# Side-chain swaps in a minibinder against a Breznakia acyltransferase

The starting design was a 77-residue minibinder with three helices and a tail. Its target was a GNAT family N-acyltransferase from Breznakia, possibly one domain of the full protein.

Target: MKFEIAIIQDLVELTELLENAKVEMETHHIYQWNQKYPNRNSIVNDIENEELYILKNDENQIVCMGTFTKNAIQGIQTKAVNDAIFIKRLIVKRDACGKGLSRELIDSFIKEKNIHDVDLYSCTNHTNIPMQKVLEKMNFVNIEAFTIKERTTYGPFYLYYMKAGEQIDK

Starting design: NEQLDKLIYVLELFIPQVKDEKDKAMLQGHLDALYEIRAEGLTPESEKYVDFVAKFLAKFMKAYWDAHGEPAFPLKQ

Predicted complex (target, then binder):
């Protein structure tokens, strides 16, 4: 896989990947995102902020995306240090699932940025069992349950935490 | 060049949604320059210009959608 920062040329493909993920979650009754959020403007904002990263296969197709930002997740009680990284909008293309691509994206980001000894956070809804298992396999630990204001009817979200530099099994 | 073709495509989809005629003309000017670059082939200088347009477009689209709301942008074309 080729690890790259997303650029505006990727917008149409990333928007399609996001919308396909939203349809898949709805089909499986996973309450994570809604029709209003995330959207195309979320992708453009992440691209403009230089926070959106991707994996491409040998056919130059985007198979994984994720946003790495210092902006905290709204509604958490946990107080992150200034250098913490929040992983948002982590999506693996449906036909590429089960190949460890979320791990590859995160490991590639850490290596590219030469980041060591940093707090990593991500979150997912209590109904998103597949993402919970992915995070737990990567040694993230569920440390908080919280509510997102715009999605209170979705019930609790779980905050997952890992210290970068702790062992991520290969 | 695939990245040049993709940039052209994003501009072609976005320009019709822009209401301000000065902004539309400015964006069309960039698109016309990209057509010329595609026809003549990339050089180190034109690659820098393509990179500039890509970064500019991301900033412009963000600002535009913040001010006017997200336009319809076809996903199934």
């Amino acid at each position: 896989m080729k690890f790259e920062i997303a650029i505006i040329q990727d917008l149409v493909e990333l928007t399609e990947l996001l919308e396909n993920a939203k349809v898949e979650m709805e089909t499986h009754h996973i309450y994570q995102w809604n029709q209003k959020y995330p959207n195309r403007n979320s992708i453009v904002n992440d691209i403009e902020n230089e926070e959106l990263y991707i994996l491409k296969n040998d056919e130059n197709q985007i198979v994984c995306m994720g946003t790495f930002t210092k902006n905290a997740i709204q509604g958490i009680q946990t107080k992150a240090v200034n250098d913490a990284i929040f992983i948002k909008r982590l999506i693996v293309k449906r036909d590429a699932c089960g190949k460890g691509l979320s791990r590859e994206l995160i490991d590639s980001f850490i290596k590219e940025k030469n980041i060591h000894d940093v707090d990593l956070y991500s979150c997912t809804n209590h109904t998103n069992i597949p993402m919970q298992k992915v995070l737990e396999k990567m040694n993230f630990v569920n440390i908080e349950a919280f509510t997102i204001k715009e999605r209170t009817t979705y019930g609790p979200f779980y905050l997952y935490y890992m210290k970068a530099g702790e062992q991520i099994d290969k | 060049n695939e990245q040049l073709d993709k940039l052209i495509y994003v501009l072609e989809l976005f320009i019709p949604q822009v209401k301000d005629e000065k902004d539309k003309a400015m964006l069309q000017g960039h698109l016309d320059a990209l057509y010329e670059i595609r026809a003549e082939g990339l050089t180190p200088e034109s690659e820098k210009y393509v990179d500039f347009v890509a970064k500019f477009l991301a900033k412009f689209m963000k600002a535009y959608w913040d001010a006017h709301g997200e336009p319809a942008f076809p996903l199934k074309q």

All structures and binding effects described here came from calculation rather than experiment.

The binder's first helix lay against target Gln9 and Val12. Its third helix covered the target's Ile8, Leu11 and helical stretch from Arg40 to Glu48, while its tail passed over target Asn39 and Arg40. Each mutant was made from, and compared with, the best design so far, called the template.

## The third helix and the Arg40 region

K59Y was predicted to destabilize the complex severely. Binder Lys59, in the third helix, had rested against target Glu48, and with tyrosine there the binder had no reliable placement. A flexible, positive side chain may suit this acidic neighbor better than a neutral ring.

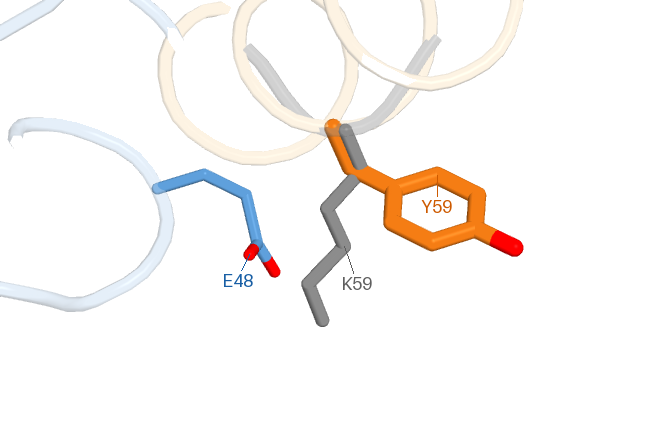
K59Y overlaid on the template's pose near target Glu48, with the old side chain gray, the new one orange and target residues blue. Throughout, dashed lines are the polar contacts of just the one model drawn; the text follows the consensus of the predictions, so the two can differ.

The predicted effect of L57Y was strongly negative. Binder Leu57, in the same helix, had made no lasting target contact, yet the mutant had no dependable bound arrangement. Lost contacts could not explain this, though the larger ring may have disturbed the binder's own packing.

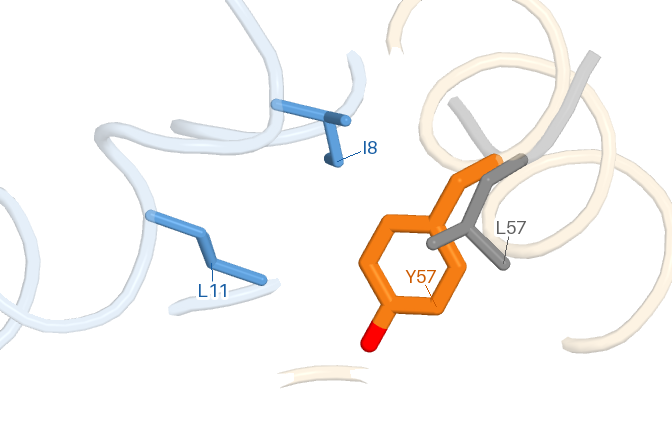
L57Y overlaid on the template's pose, with target Ile8 and Leu11.

Q17E was predicted to stabilize the complex. Binder Gln17, in the first helix, had lacked a consistent partner on the target, whereas glutamate formed a salt bridge with target Arg40. The swap added a complementary charge with almost no change in size, which probably explained the gain. This mutant became the template.

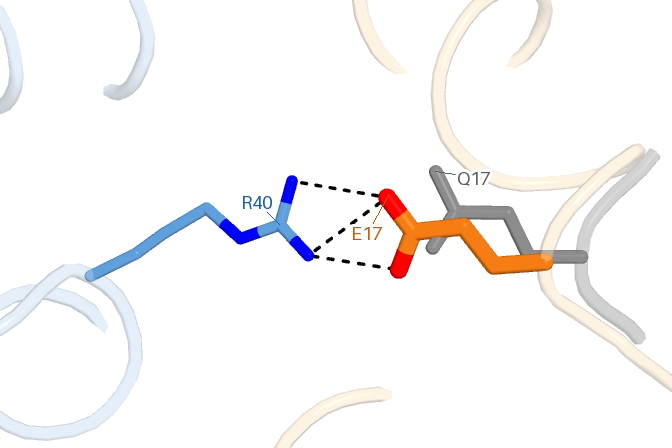
Q17E with target Arg40.

W65L left predicted stability about the same. Binder Trp65, in the third helix, had spread across target Arg40, Asn41 and Val44, while leucine reached only Asn41. The binder shifted, and its Glu70 let go of target Asn39. New contacts may have compensated: binder Lys62 formed a salt bridge with target Glu48, and binder Glu70 and Ala72 made fresh contacts with target Asn41. The template kept tryptophan.

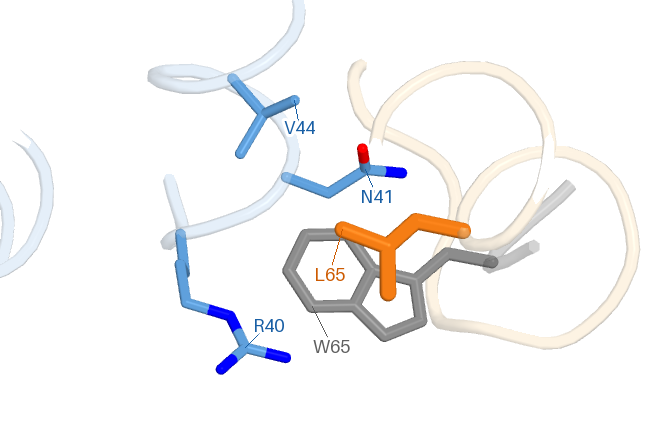
W65L with target Arg40, Asn41 and Val44.

For V10I, the predicted effect was negative. Binder Val10, in the first helix, had only grazed target Ile8, Gln9, Leu11 and Val12. Isoleucine brushed the same patch apart from Gln9, and the hydrogen bond from binder Glu70 to target Asn39 disappeared. The extra methyl group added no firm packing and may have nudged the interface out of alignment.

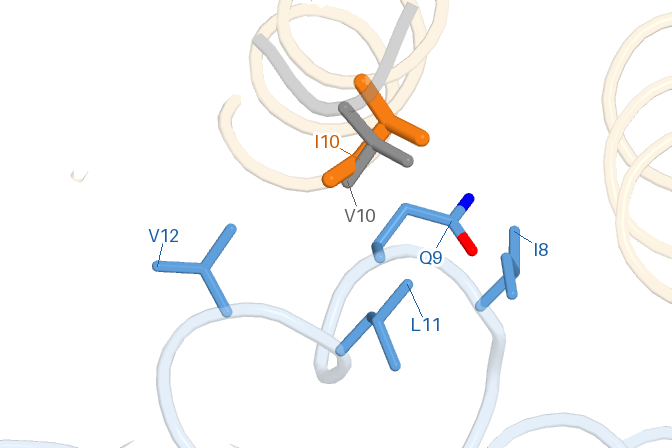
V10I with target Ile8, Gln9, Leu11 and Val12.

E70R was predicted to be highly destabilizing. In the template's tail, Glu70 had hydrogen-bonded to target Asn39 and leaned on Asn39 and Asn41. The mutant could not be placed with any certainty. Reversing the charge so near target Arg40 plausibly introduced repulsion, besides removing a hydrogen-bond acceptor.

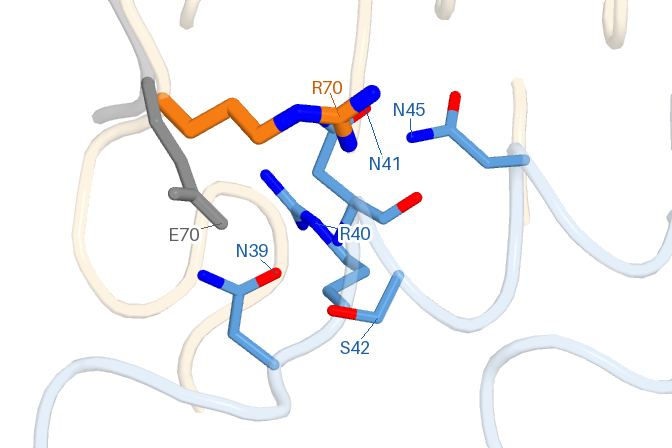
E70R overlaid on the template's pose, with target Asn39, Arg40 and Asn41 among the residues drawn.

A58K also had a large negative predicted effect. Binder Ala58, in the third helix, had sat against target Ile8, and lysine left the binding geometry unresolved. Although target Glu48 lay nearby, a long, charged side chain was probably hard to accommodate against the nonpolar isoleucine.

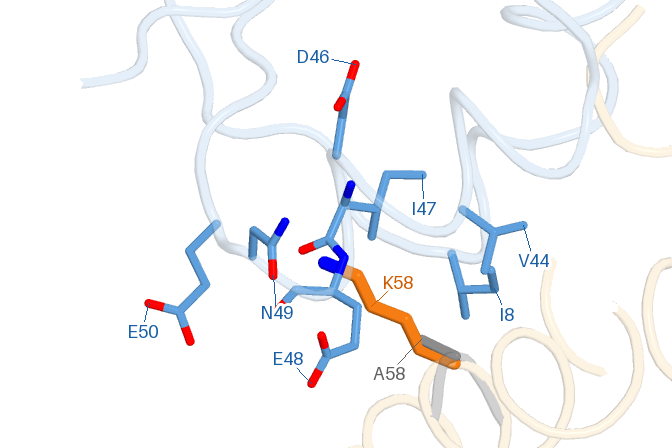
A58K overlaid on the template's pose, with target Ile8, Val44, Ile47 and Glu48 among the residues drawn.

## The two ends of the binder

E2S made no appreciable difference to predicted stability. Binder Glu2, at the start of the first helix, had hydrogen-bonded to target Asn60. The shorter serine held no regular contact, while binder Val10 settled against target Leu11. The hydrogen bond was apparently either dispensable or offset by this packing. The template was unchanged.

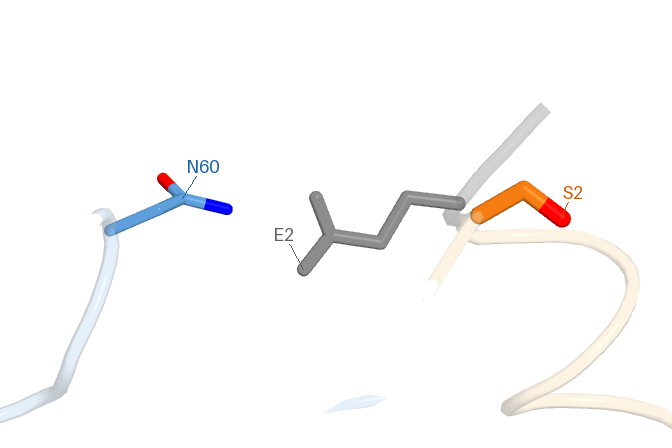
E2S with target Asn60.

The predicted effect of L75N was positive. Leu75, in the binder's tail, had no persistent target contact in the template, but asparagine lay against target Glu150. Binder Trp65 gained contact with target Leu11. Binder Glu70 traded its contacts with target Asn39 for a backbone hydrogen bond to Asn41, and binder Pro71 made one to Asn39. A polar amide likely suited the acidic neighbor better than leucine, though the wider rearrangement may also have contributed. The new template carried Q17E+L75N.

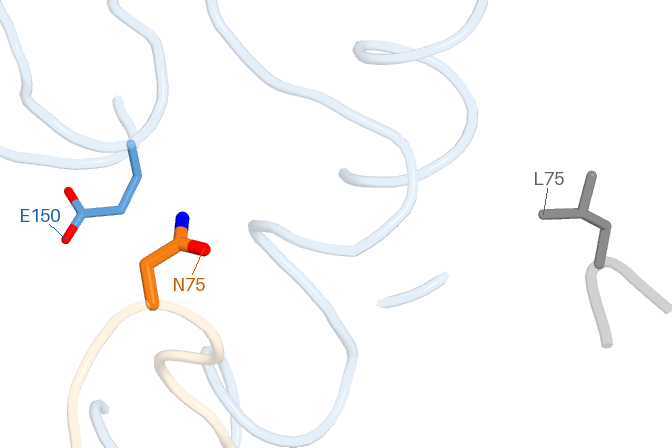
L75N with target Glu150, the old binder overlaid on the new pose.

## The face of the third helix

A58V was predicted to be roughly neutral. Valine kept the binder's contact with target Ile8 and extended it to Ile47 and Glu48. Together with the lysine result, this suggested room for a compact nonpolar group, but no reward for the extra contact. Alanine stayed.

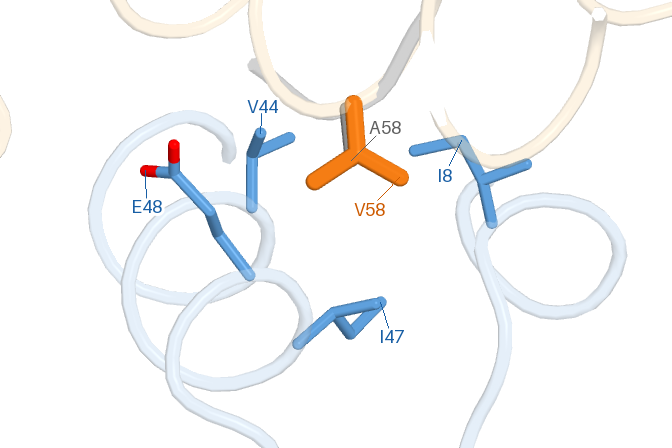
A58V with target Ile8, Val44, Ile47 and Glu48.

W65V was predicted to destabilize the complex greatly. Binder Trp65 now covered target Leu11, Arg40, Asn41 and Val44, of which valine touched only Asn41. The binder moved, losing the hydrogen bonds from its Asp66 to target Asn41 and its Pro71 to target Asn39, along with the salt bridge from its Glu70 to target Arg40. Leucine had been tolerated in an earlier template, so lost coverage alone was an incomplete explanation. Valine's shorter reach and poorer fit to a helix may have mattered, as may the different template.

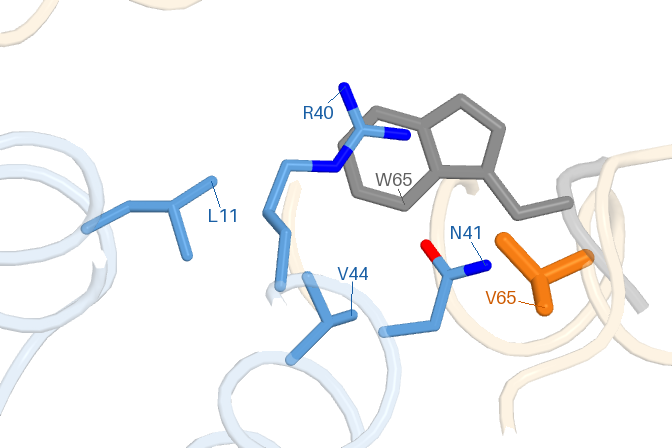
W65V with target Leu11, Arg40, Asn41 and Val44.

With W65H, the predicted effect was sharply negative. No trustworthy complex emerged once histidine replaced the binder's tryptophan. Its smaller, more polar ring probably made a poor partner for target Leu11 and Val44, suggesting that aromatic character alone was insufficient.

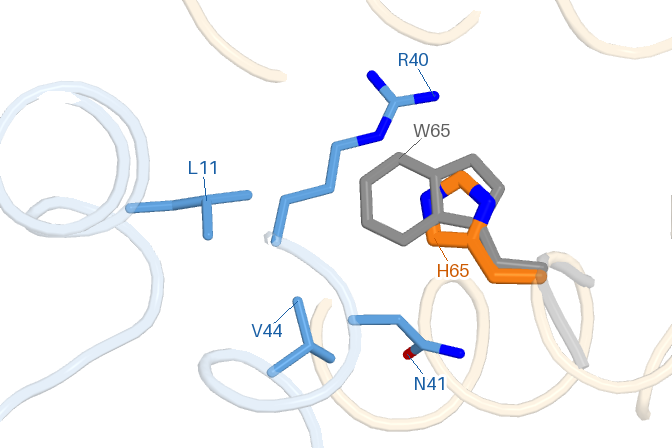
W65H overlaid on the template's pose, with target Leu11, Arg40, Asn41 and Val44.

K59S was predicted to cause a major destabilization. Binder Lys59 had still rested on target Glu48, and the serine mutant had no well-defined position on the target. Since both a bulky and a small neutral residue fared badly, the lysine's charge and flexible reach seemed the likeliest requirements.

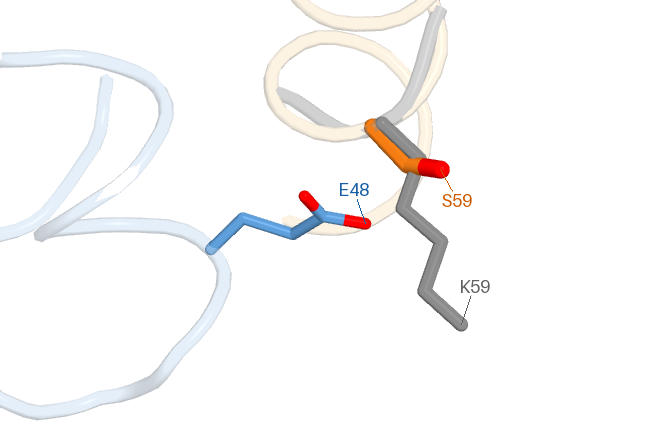
K59S overlaid on the template's pose, with target Glu48.

## The tail and the first two helices

F73V was predicted to destabilize the complex. Phe73, in the binder's tail, had lain against target Tyr37 and Asn45, whereas valine only skimmed Tyr37. The binder shifted, bringing its Val10, Leu57 and Met61 onto target Leu11, Ile8 and Val44, respectively. That packing apparently could not make up for the missing ring and the broken links from binder Trp65, Asp66 and Glu70 to target Leu11, Asn41 and Arg40.

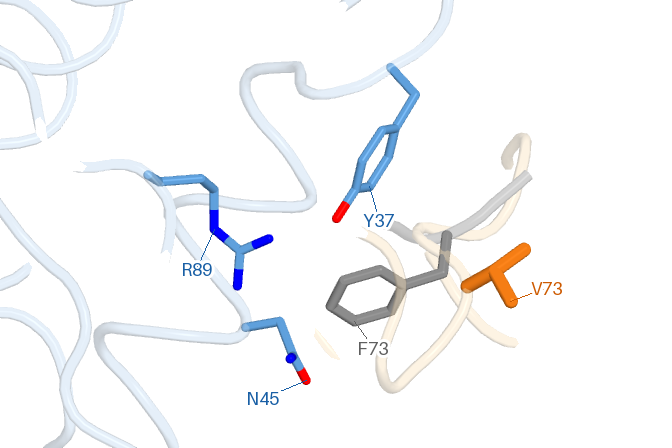
F73V with target Tyr37, Asn45 and Arg89.

L7Y had a strongly negative predicted effect. Binder Leu7, in the first helix, had nestled against target Gln9, and tyrosine yielded no convincing bound structure. The longer, rigid side chain may have crowded either the target or the binder's own helices.

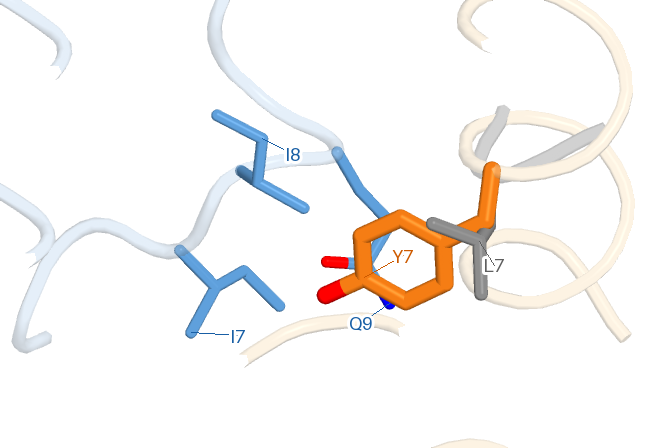
L7Y overlaid on the template's pose, with target Ile7, Ile8 and Gln9.

The predicted effect of F73N was negative. Asparagine kept the binder's contact with target Tyr37 but lost Asn45, which binder Ala72 picked up instead. Neither smaller residue, polar or nonpolar, had matched phenylalanine, suggesting that a broad ring served best between these target residues.

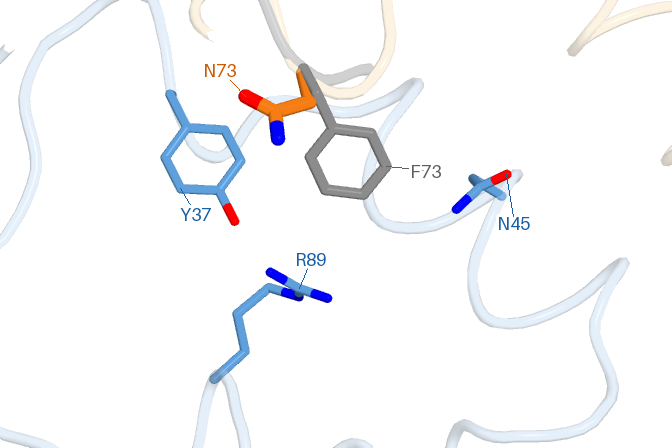
F73N with target Tyr37, Asn45 and Arg89.

K22A was predicted to stabilize the complex. Position 22 lay in the binder's second helix, and neither lysine nor alanine made sustained contact with the target, so the contacts offered no explanation. Alanine's preference for helices or the removal of a positive charge may have helped indirectly. The swap was kept.

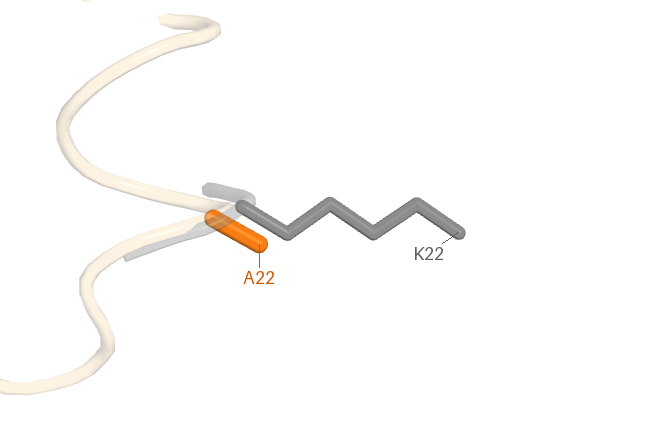
K22A, with no target residue near enough to be drawn.

## The whole interface

The best design carried Q17E+K22A+L75N. It was predicted to form a far more stable complex than the starting design, and its interface was modelled with confidence.

Final design: NEQLDKLIYVLELFIPEVKDEADKAMLQGHLDALYEIRAEGLTPESEKYVDFVAKFLAKFMKAYWDAHGEPAFPNKQ

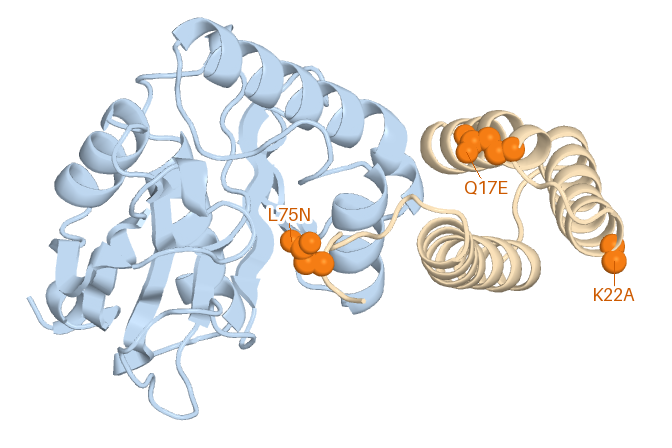
The final complex, with the target pale blue, the binder pale orange and the side chains that differ from the start as orange spheres.

Against this target, the predictions favored acidic residues at binder positions 17 and 70, both paired with target Arg40 in the final model, and lysine at 59 beside target Glu48. They favored a large hydrophobic residue at 65, where tryptophan covered target Leu11 and Arg40, Asn41 and Val44, and phenylalanine at 73 against target Tyr37 and Asn45. Binder position 58 suited a compact nonpolar side chain against target Ile8, and position 75 a polar amide beside target Glu150. Away from the interface, alanine was preferred to lysine at 22.

The predictions disfavored added bulk at binder positions 7, 10 and 57, positive charge at 58 and 70, tyrosine or serine at 59, valine or histidine at 65, and smaller replacements for the ring at 73.